User: How does this starting antibody Fv sit on its target, small ribosomal subunit protein uS17 from Pyrococcus furiosus?

Target: MMRDIGLRVQPPAEKCDDPKCPWHGNLKIHGRVFEGIVVSDKPRKTVTVERQYYFYLNKYERYELRRSKIHAHNPPCINAKVGDKVLIAETRPLSKTKHFVVVAVLERAEERR

Starting design: VH: EVQLVQSGAEVKKPGSSVKVSCKASGGRFNVYTISWVRQAPGQGLEWMGAINLLYGKTNYAQKFQGRVTITADESTSTAYMELSSLRSEDTAVYYCARNEGLKHYIAYWGQGTLVTVSS VL: NFMLTQPHSVSESPGKTVTISCTRSSGKIHLNFVQWYQQRPGSAPTTVIYEFFERASGVPDRFSGSIDSSSNSASLTISGLKTEDEADYYCQSYDDSTKYWVFGGGTKLTVL

The two are predicted to dock like this:
């Protein structure tokens, strides 16, 4: 069974039985949506996604370029890999450090080369 | 590489409608915002409205509310802008434009479509 | 809602430096990123600076962007002016609260 996740991205072609899949399981997404590059896929069903952003320093009246790494659940039907550009969405805490899930791969690493 | 190719120039009479197409190629269509920006002769850029393809939502500048309709056909990777009740003041070059990912800046511009409204 | 105000025109000689301002009418300049677009005569606009500071792909490093909190403005600076830089320049921001795309009125750069 494939759910409407409230985003108009193409759902994955493959099915999965992962209960933490936003498309095929019962994981509800909510809150913020980010895009970023996968920098690690070594843990099972987990990716680390990096994004850069400018942070305004009020005291100094200037921007600072910062990087953040976000741990996200990687459903097997999506199976994001290092180098992929992905869309991640906020969800309930899945662990102490994992509060996001990959909802789509926007650009595969080989397409970006 | 992403390209935005627009339909050709049109000559229209006052009171009619025009529908301009904008076909995206060389990229992913369904996660971006497509904006429509017009430019009257000798004038600056004027934002008309946009469709956010990720959420399927449209937003129109107040000046054009009620006269403009922006749609998209994901299967053909084509966005459309229809402007109704045309007046001579609507003579302009109409651009489609696409943001970069989830960012709120235009990364790609179409070549423009001249719409001339004359009696 | 806010407006972005640009000078109508600026001019400067080849090899020199020019700065084009973009002043925000309400709210603080740092609240919404400012982009810069170049439009040569008879052509579609192209993106030169995004997110205040970042050069688009293929844009020479003599183009730079900045902000100034005291004047509540963003600026495009072009050093080492070339005749090919003669164009109209537009600043733009996105208003998150209204989802509106706000353009400045444009600045005609003449290279004499």
């Amino acid at each position: 069974m494939m759910r409407d996740i409230g985003l108009r991205v193409q759902p994955p072609a493959e099915k999965c039985d992962d209960p933490k899949c936003p498309w095929h399981g019962n994981l509800k997404i909510h809150g913020r949506v980010f895009e970023g590059i996968v920098v690690s896929d070594k843990p099972r069903k987990t990716v680390t996604v990096e994004r850069q952003y400018y942070f305004y320093l009020n005291k100094y009246e200037r921007y600072e370029l910062r990087r953040s790494k976000i741990h996200a659940h990687n459903p097997p039907c999506i199976n994001a890999k290092v180098g992929d550009k992905v869309l991640i969405a906020e969800t309930r805490p899945l662990s102490k450090t994992k509060h996001f899930v990959v909802v789509a791969v926007l650009e595969r690493a080989e397409e970006r080369r | 590489e992403v390209q935005l190719v627009q339909s050709g120039a049109e000559v229209k009479k006052p009171g009619s409608s025009v529908k301009v197409s904008c076909k995206a190629s060389g990229g992913r269509f369904n996660v971006y915002t497509i904006s429509w920006v017009r430019q009257a002769p000798g004038q600056g850029l004027e934002w008309m409205g946009a469709i956010n393809l990720l959420y399927g939502k449209t937003n129109y500048a107040q000046k054009f509310q009620g006269r403009v309709t922006i749609t998209a056909d994901e299967s053909t990777s084509t966005a459309y802008m229809e402007l109704s009740s045309l007046r001579s003041e609507d003579t302009a070059v109409y651009y489609c434009a696409r943001n970069e990912g989830l960012k709120h800046y235009i990364a790609y511009w179409g070549q423009g479509t001249l719409v001339t409204v004359s009696s | 809602n806010f407006m972005l105000t640009q000078p109508h025109s600026v001019s400067e000689s080849p090899g020199k430096t020019v700065t084009i301002s973009c002043t925000r009418s309400s709210g603080k300049i740092h609240l919404n990123f400012v982009q810069w677009y170049q439009q040569r005569p008879g052509s579609a606009p192209t993106t030169v600076i995004y997110e205040f500071f970042e050069r688009a792909s293929g844009v020479p490093d003599r183009f730079s962007g900045s902000i100034d909190s005291s004047s509540n403005s963003a600026s495009l600076t072009i050093s080492g002016l070339k005749t090919e830089d003669e164009a109209d320049y537009y600043c733009q921001s996105y208003d998150d609260s209204t989802k509106y795309w706000v353009f400045g009125g444009g600045t005609k750069l003449t290279v004499l």

Reply: VH Leu54 and Tyr55 rest against target Leu7, VH Arg28 and Val31 against target Leu106, and VH Leu102 against target Val33, Phe34, Glu35 and Leu87. VL gathers around target Tyr54, Tyr56 and Tyr63. Numbering is sequential along each chain. All structures and binding effects here are computed, not measured.

User: What happens with VH Lys103→His in CDR-H3 and VL His30→Ile in CDR-L1?

Reply: The pair scores below the start, which remains the baseline. VL His30 lay against target Tyr56 and Tyr63, while VH Lys103 only grazed target Glu35. The variant cannot be placed reliably, and neither edit can be singled out.

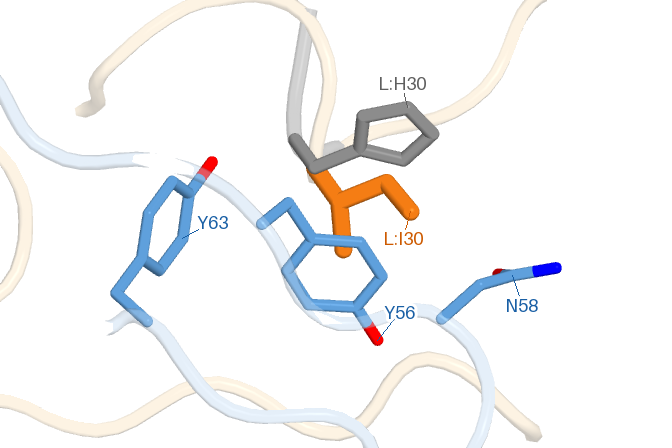
VL His30→Ile, old side chain gray and new orange, with target Tyr56, Asn58 and Tyr63 in blue. Dashes in these pictures mark polar contacts in a single prediction; a bond that most other predictions lack is treated as absent in the text.

User: And VH Arg28→Ile in CDR-H1?

Reply: It scores about level with the baseline, which stays. Both side chains lean on target Leu106, suggesting that this contact needs hydrocarbon surface more than charge.

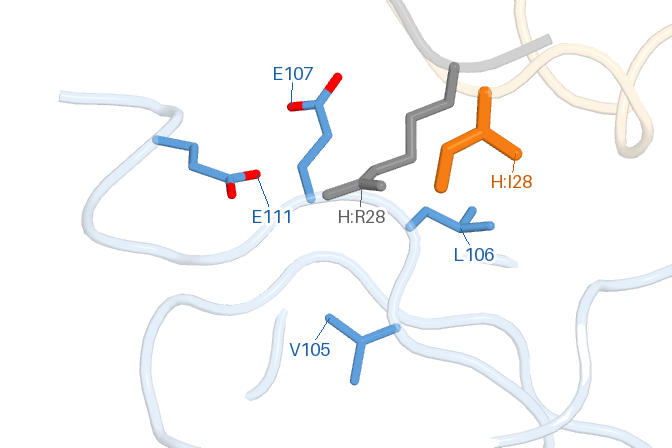
VH Arg28→Ile near target Val105, Leu106 and Glu107.

User: What about VL Phe33→Pro in CDR-L1 with VL Glu54→Arg in CDR-L2?

Reply: This step is computed to be roughly neutral and is not kept. Proline gives up phenylalanine's contact with target Tyr54, while arginine hydrogen-bonds to that tyrosine as glutamate did. VL Glu51 now touches it too, perhaps compensating.

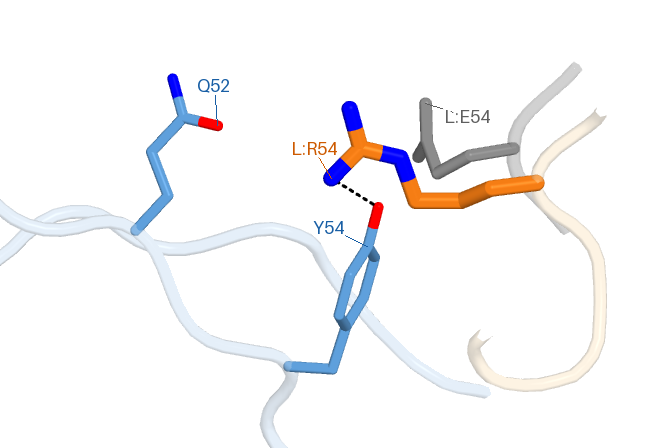
VL Glu54→Arg beside target Gln52 and Tyr54.

User: How do VH Leu53→Gln in CDR-H2 and VL Trp101→Tyr in CDR-L3 fare?

Reply: The variant is expected to be a stronger binder and becomes the baseline. VH residue 53 only brushes target Arg8 before and after, and neither VL aromatic has a lasting target contact. The contacts do not explain the gain.

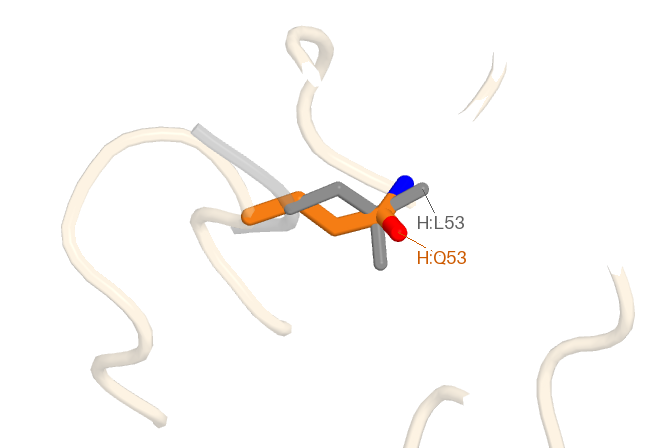
VH Leu53→Gln, with no target residue near enough to draw.

User: What of VH Arg28→Ile together with VL Glu54→Gln?

Reply: The combination scores above the baseline, and both edits carry forward. Isoleucine keeps the contact with target Leu106, and glutamine keeps the hydrogen bond to target Tyr54 without a charge. VH Tyr32 also gains a hydrogen bond to target Glu35. Isoleucine alone was neutral on the earlier baseline, so glutamine or the combination may be responsible.

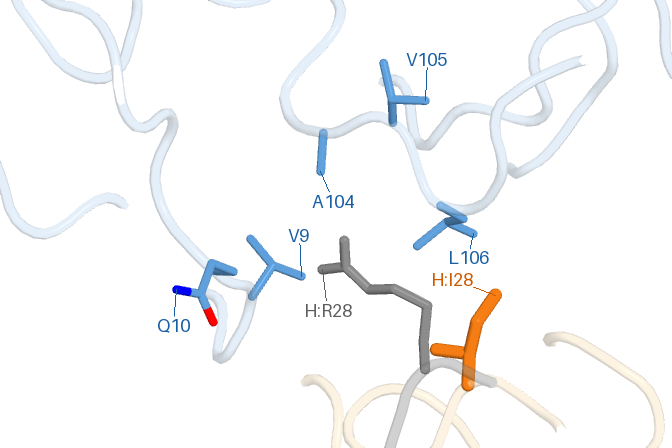
VH Arg28→Ile among target Val9, Gln10 and Leu106.

User: And VH Leu54→Val in CDR-H2 with VL Gln54→Arg?

Reply: These are computed to be strongly unfavorable and are dropped. VH Leu54 nestled against target Leu7 and Val33, its backbone hydrogen-bonded to that of target Arg8. No dependable placement emerges for the variant. Shorter, branched valine may fit poorly, though the VL edit could contribute.

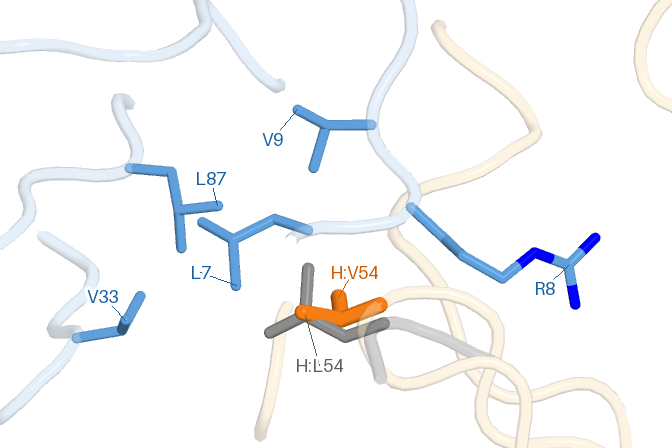
VH Leu54→Val with target Leu7, Arg8 and Val33.

User: What do VH Tyr32→Trp in CDR-H1 and VH Leu102→Ser in CDR-H3 do?

Reply: The design scores far below the baseline and is set aside, its binding position uncertain. Tryptophan lacks the tyrosine hydroxyl that can bond to target Glu35, and small, polar serine probably cannot replace leucine against target Phe34 and Glu35.

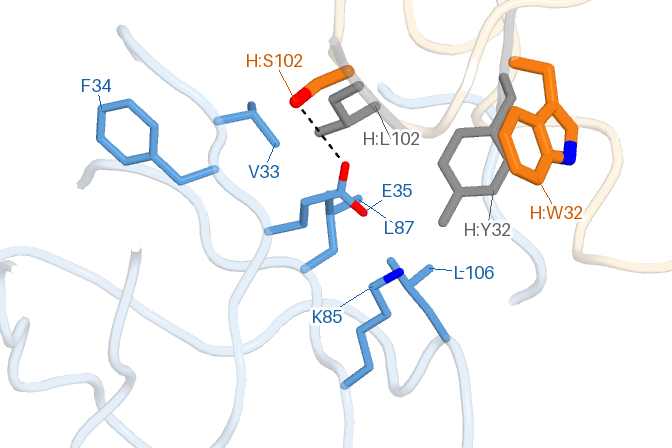
VH Leu102→Ser and Tyr32→Trp near target Val33, Phe34, Glu35 and Leu87.

User: Suppose VH Leu102→Ser comes with VH Gly56→Trp in CDR-H2?

Reply: This is expected to be a much weaker binder, so the baseline holds. VH Gly56 only skimmed target Arg8, and the new contacts are again unresolved. The shared serine points to the loss of leucine's nonpolar bulk, although neither step isolates it.

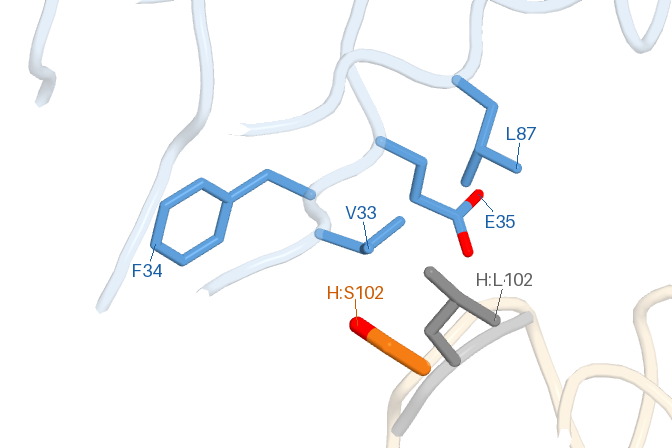
VH Leu102→Ser beside target Val33, Phe34, Glu35 and Leu87.

User: How about VH Ile28→Met?

Reply: It scores about the same, and isoleucine stays. Methionine also reaches target Leu106, so the position seems tolerant. Some contacts with target Glu35 lapse, including the backbone hydrogen bond from VH Leu102, without evident cost.

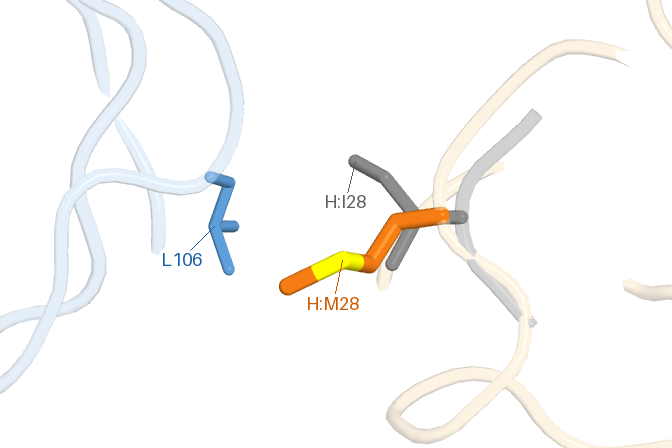
VH Ile28→Met next to target Leu106.

User: And VL Phe52→His in CDR-L2?

Reply: This edit is computed to be slightly favorable and joins the baseline. Histidine keeps a ring against target Tyr63 and adds a hydrogen bond that phenylalanine's side chain cannot make, plausibly explaining the small gain. Meanwhile VH Ile28 picks up target Glu107, and VH Val31 leaves target Leu106.

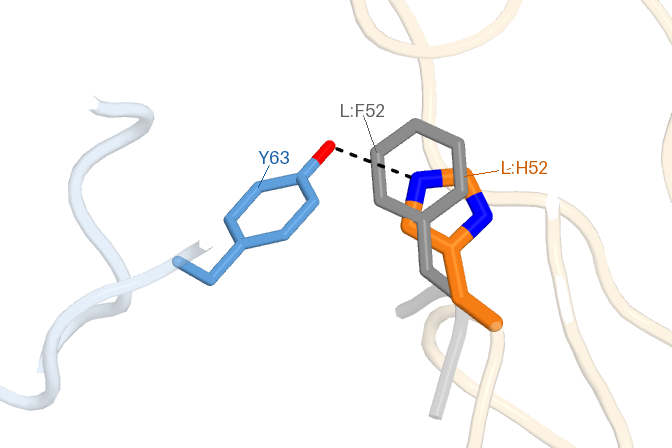
VL Phe52→His beside target Tyr63.

User: What follows from VL Lys28→Arg in CDR-L1 plus VL Gln54→Arg?

Reply: Predicted binding is essentially unchanged, and neither is kept. VL Arg28 just reaches target Asn58, where lysine had no stable contact. VL Arg54 lies against target Tyr54 without glutamine's hydrogen bond, a loss that new VH contacts may offset.

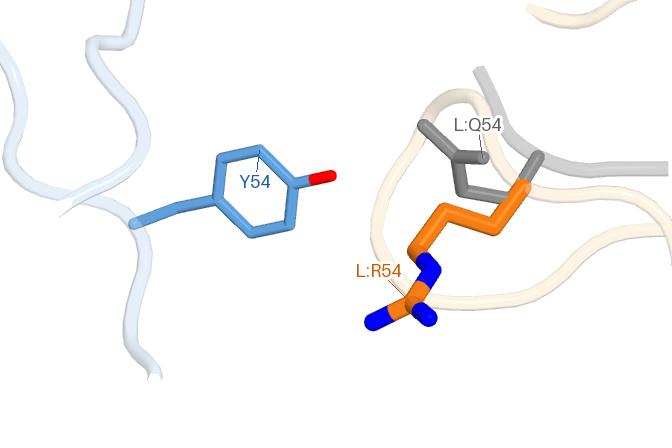
VL Gln54→Arg next to target Tyr54.

User: What about VH Gln53→Asp?

Reply: It scores far below the baseline, so glutamine stays. Glutamine hardly met target Arg8, whereas aspartate forms a salt bridge and a backbone hydrogen bond with it. However, VH Tyr32 loses its bond to target Glu35, and VH Ile28 loses target Glu107. Those losses, or the cost of stripping water from a charge, may outweigh the new pairing.

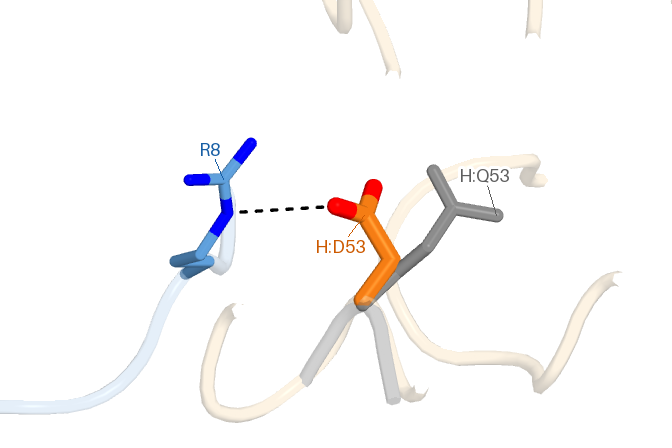
VH Gln53→Asp with target Arg8.

User: How do VH Asn30→Tyr in CDR-H1 and VH Lys103→Arg do?

Reply: Together they are computed to be unfavorable and are dropped. Tyrosine settles on target Val9, which asparagine only brushed, and arginine bonds to the backbone of target Gln52, where lysine had no steady partner. VH Leu102 loses its backbone bond to target Glu35, but that loss was tolerated earlier, so the cause is unclear.

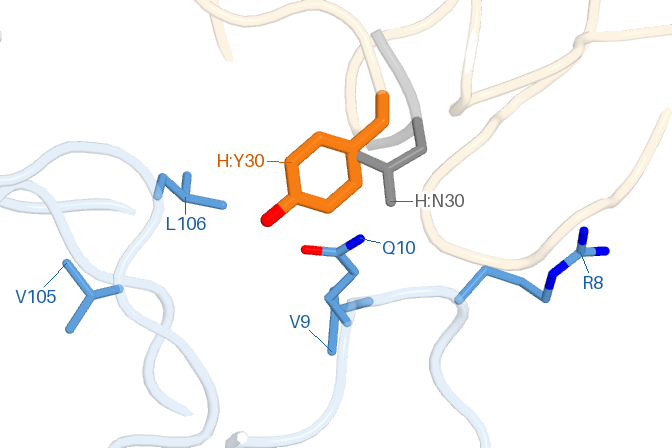
VH Asn30→Tyr near target Arg8, Val9 and Gln10.

User: And VH Tyr55→Arg in CDR-H2 with VL His30→Phe?

Reply: The result is expected to be a weaker binder, leaving the baseline in place. Arginine still touches target Leu7 and adds a bond to the backbone of target Gly31. Phenylalanine retains target Tyr56 and the backbone bond to target Tyr63 but no longer rests against the latter. That loss may matter, though the edits cannot be separated.

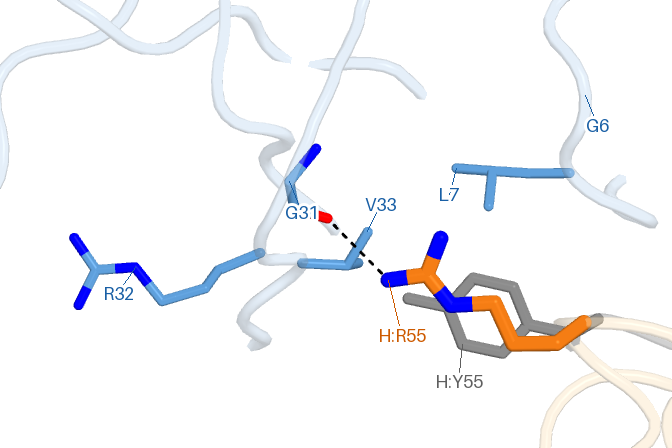
VH Tyr55→Arg beside target Leu7 and Gly31.

User: What about VH Asn30→Glu with VL Phe33→Val?

Reply: They score roughly even with the baseline and are not adopted. Glutamate, like asparagine, only grazes target Arg8. Valine keeps target Tyr63 but loses target Tyr54, and the hydrogen bond from VL His52 to target Tyr63 disappears. As with proline, a ring at VL 33 seems dispensable.

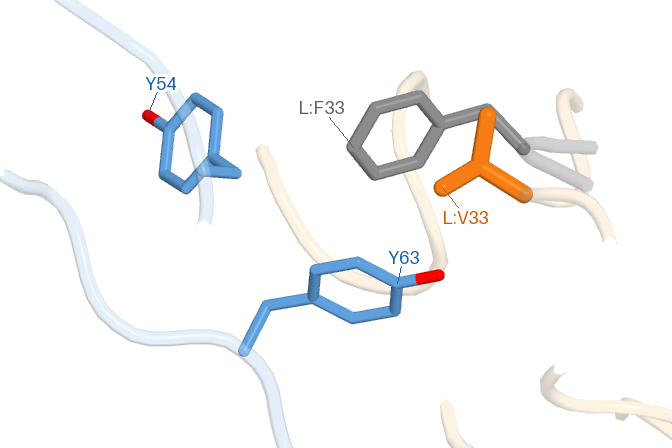
VL Phe33→Val with target Tyr54 and Tyr63.

User: Which design is best overall?

Reply: It carries VH Arg28→Ile and Leu53→Gln, with VL Phe52→His, Glu54→Gln and Trp101→Tyr. It is expected to be a much stronger binder than the start, with moderate confidence in its modelled interface.

Final design: VH: EVQLVQSGAEVKKPGSSVKVSCKASGGIFNVYTISWVRQAPGQGLEWMGAINQLYGKTNYAQKFQGRVTITADESTSTAYMELSSLRSEDTAVYYCARNEGLKHYIAYWGQGTLVTVSS VL: NFMLTQPHSVSESPGKTVTISCTRSSGKIHLNFVQWYQQRPGSAPTTVIYEHFQRASGVPDRFSGSIDSSSNSASLTISGLKTEDEADYYCQSYDDSTKYYVFGGGTKLTVL

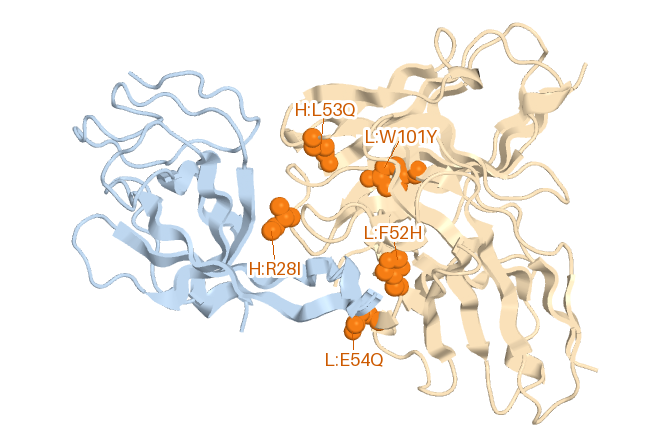
The final complex, target pale blue and binder pale orange, with side chains that differ from the start as orange spheres.

User: What does this target want from a binder?

Reply: The predictions favor nonpolar bulk at VH Leu54, against target Leu7, and VH Leu102, against target Phe34 and Glu35, with VH Tyr32 hydrogen-bonding to that glutamate. They also favor keeping VH Tyr55 and VL His30, though all this rests on paired edits.

The target's tyrosines appear to suit polar partners: VL His52 for Tyr63 and VL Gln54 for Tyr54. VH 28 accepts several side chains that offer hydrocarbon to target Leu106, and VL 33 looks tolerant. VH Gln53 and VL Tyr101 are favored as a pair despite little contact.

The predictions argue against shrinking either interface leucine or placing aspartate at VH 53, where even a new salt bridge accompanies much weaker computed binding.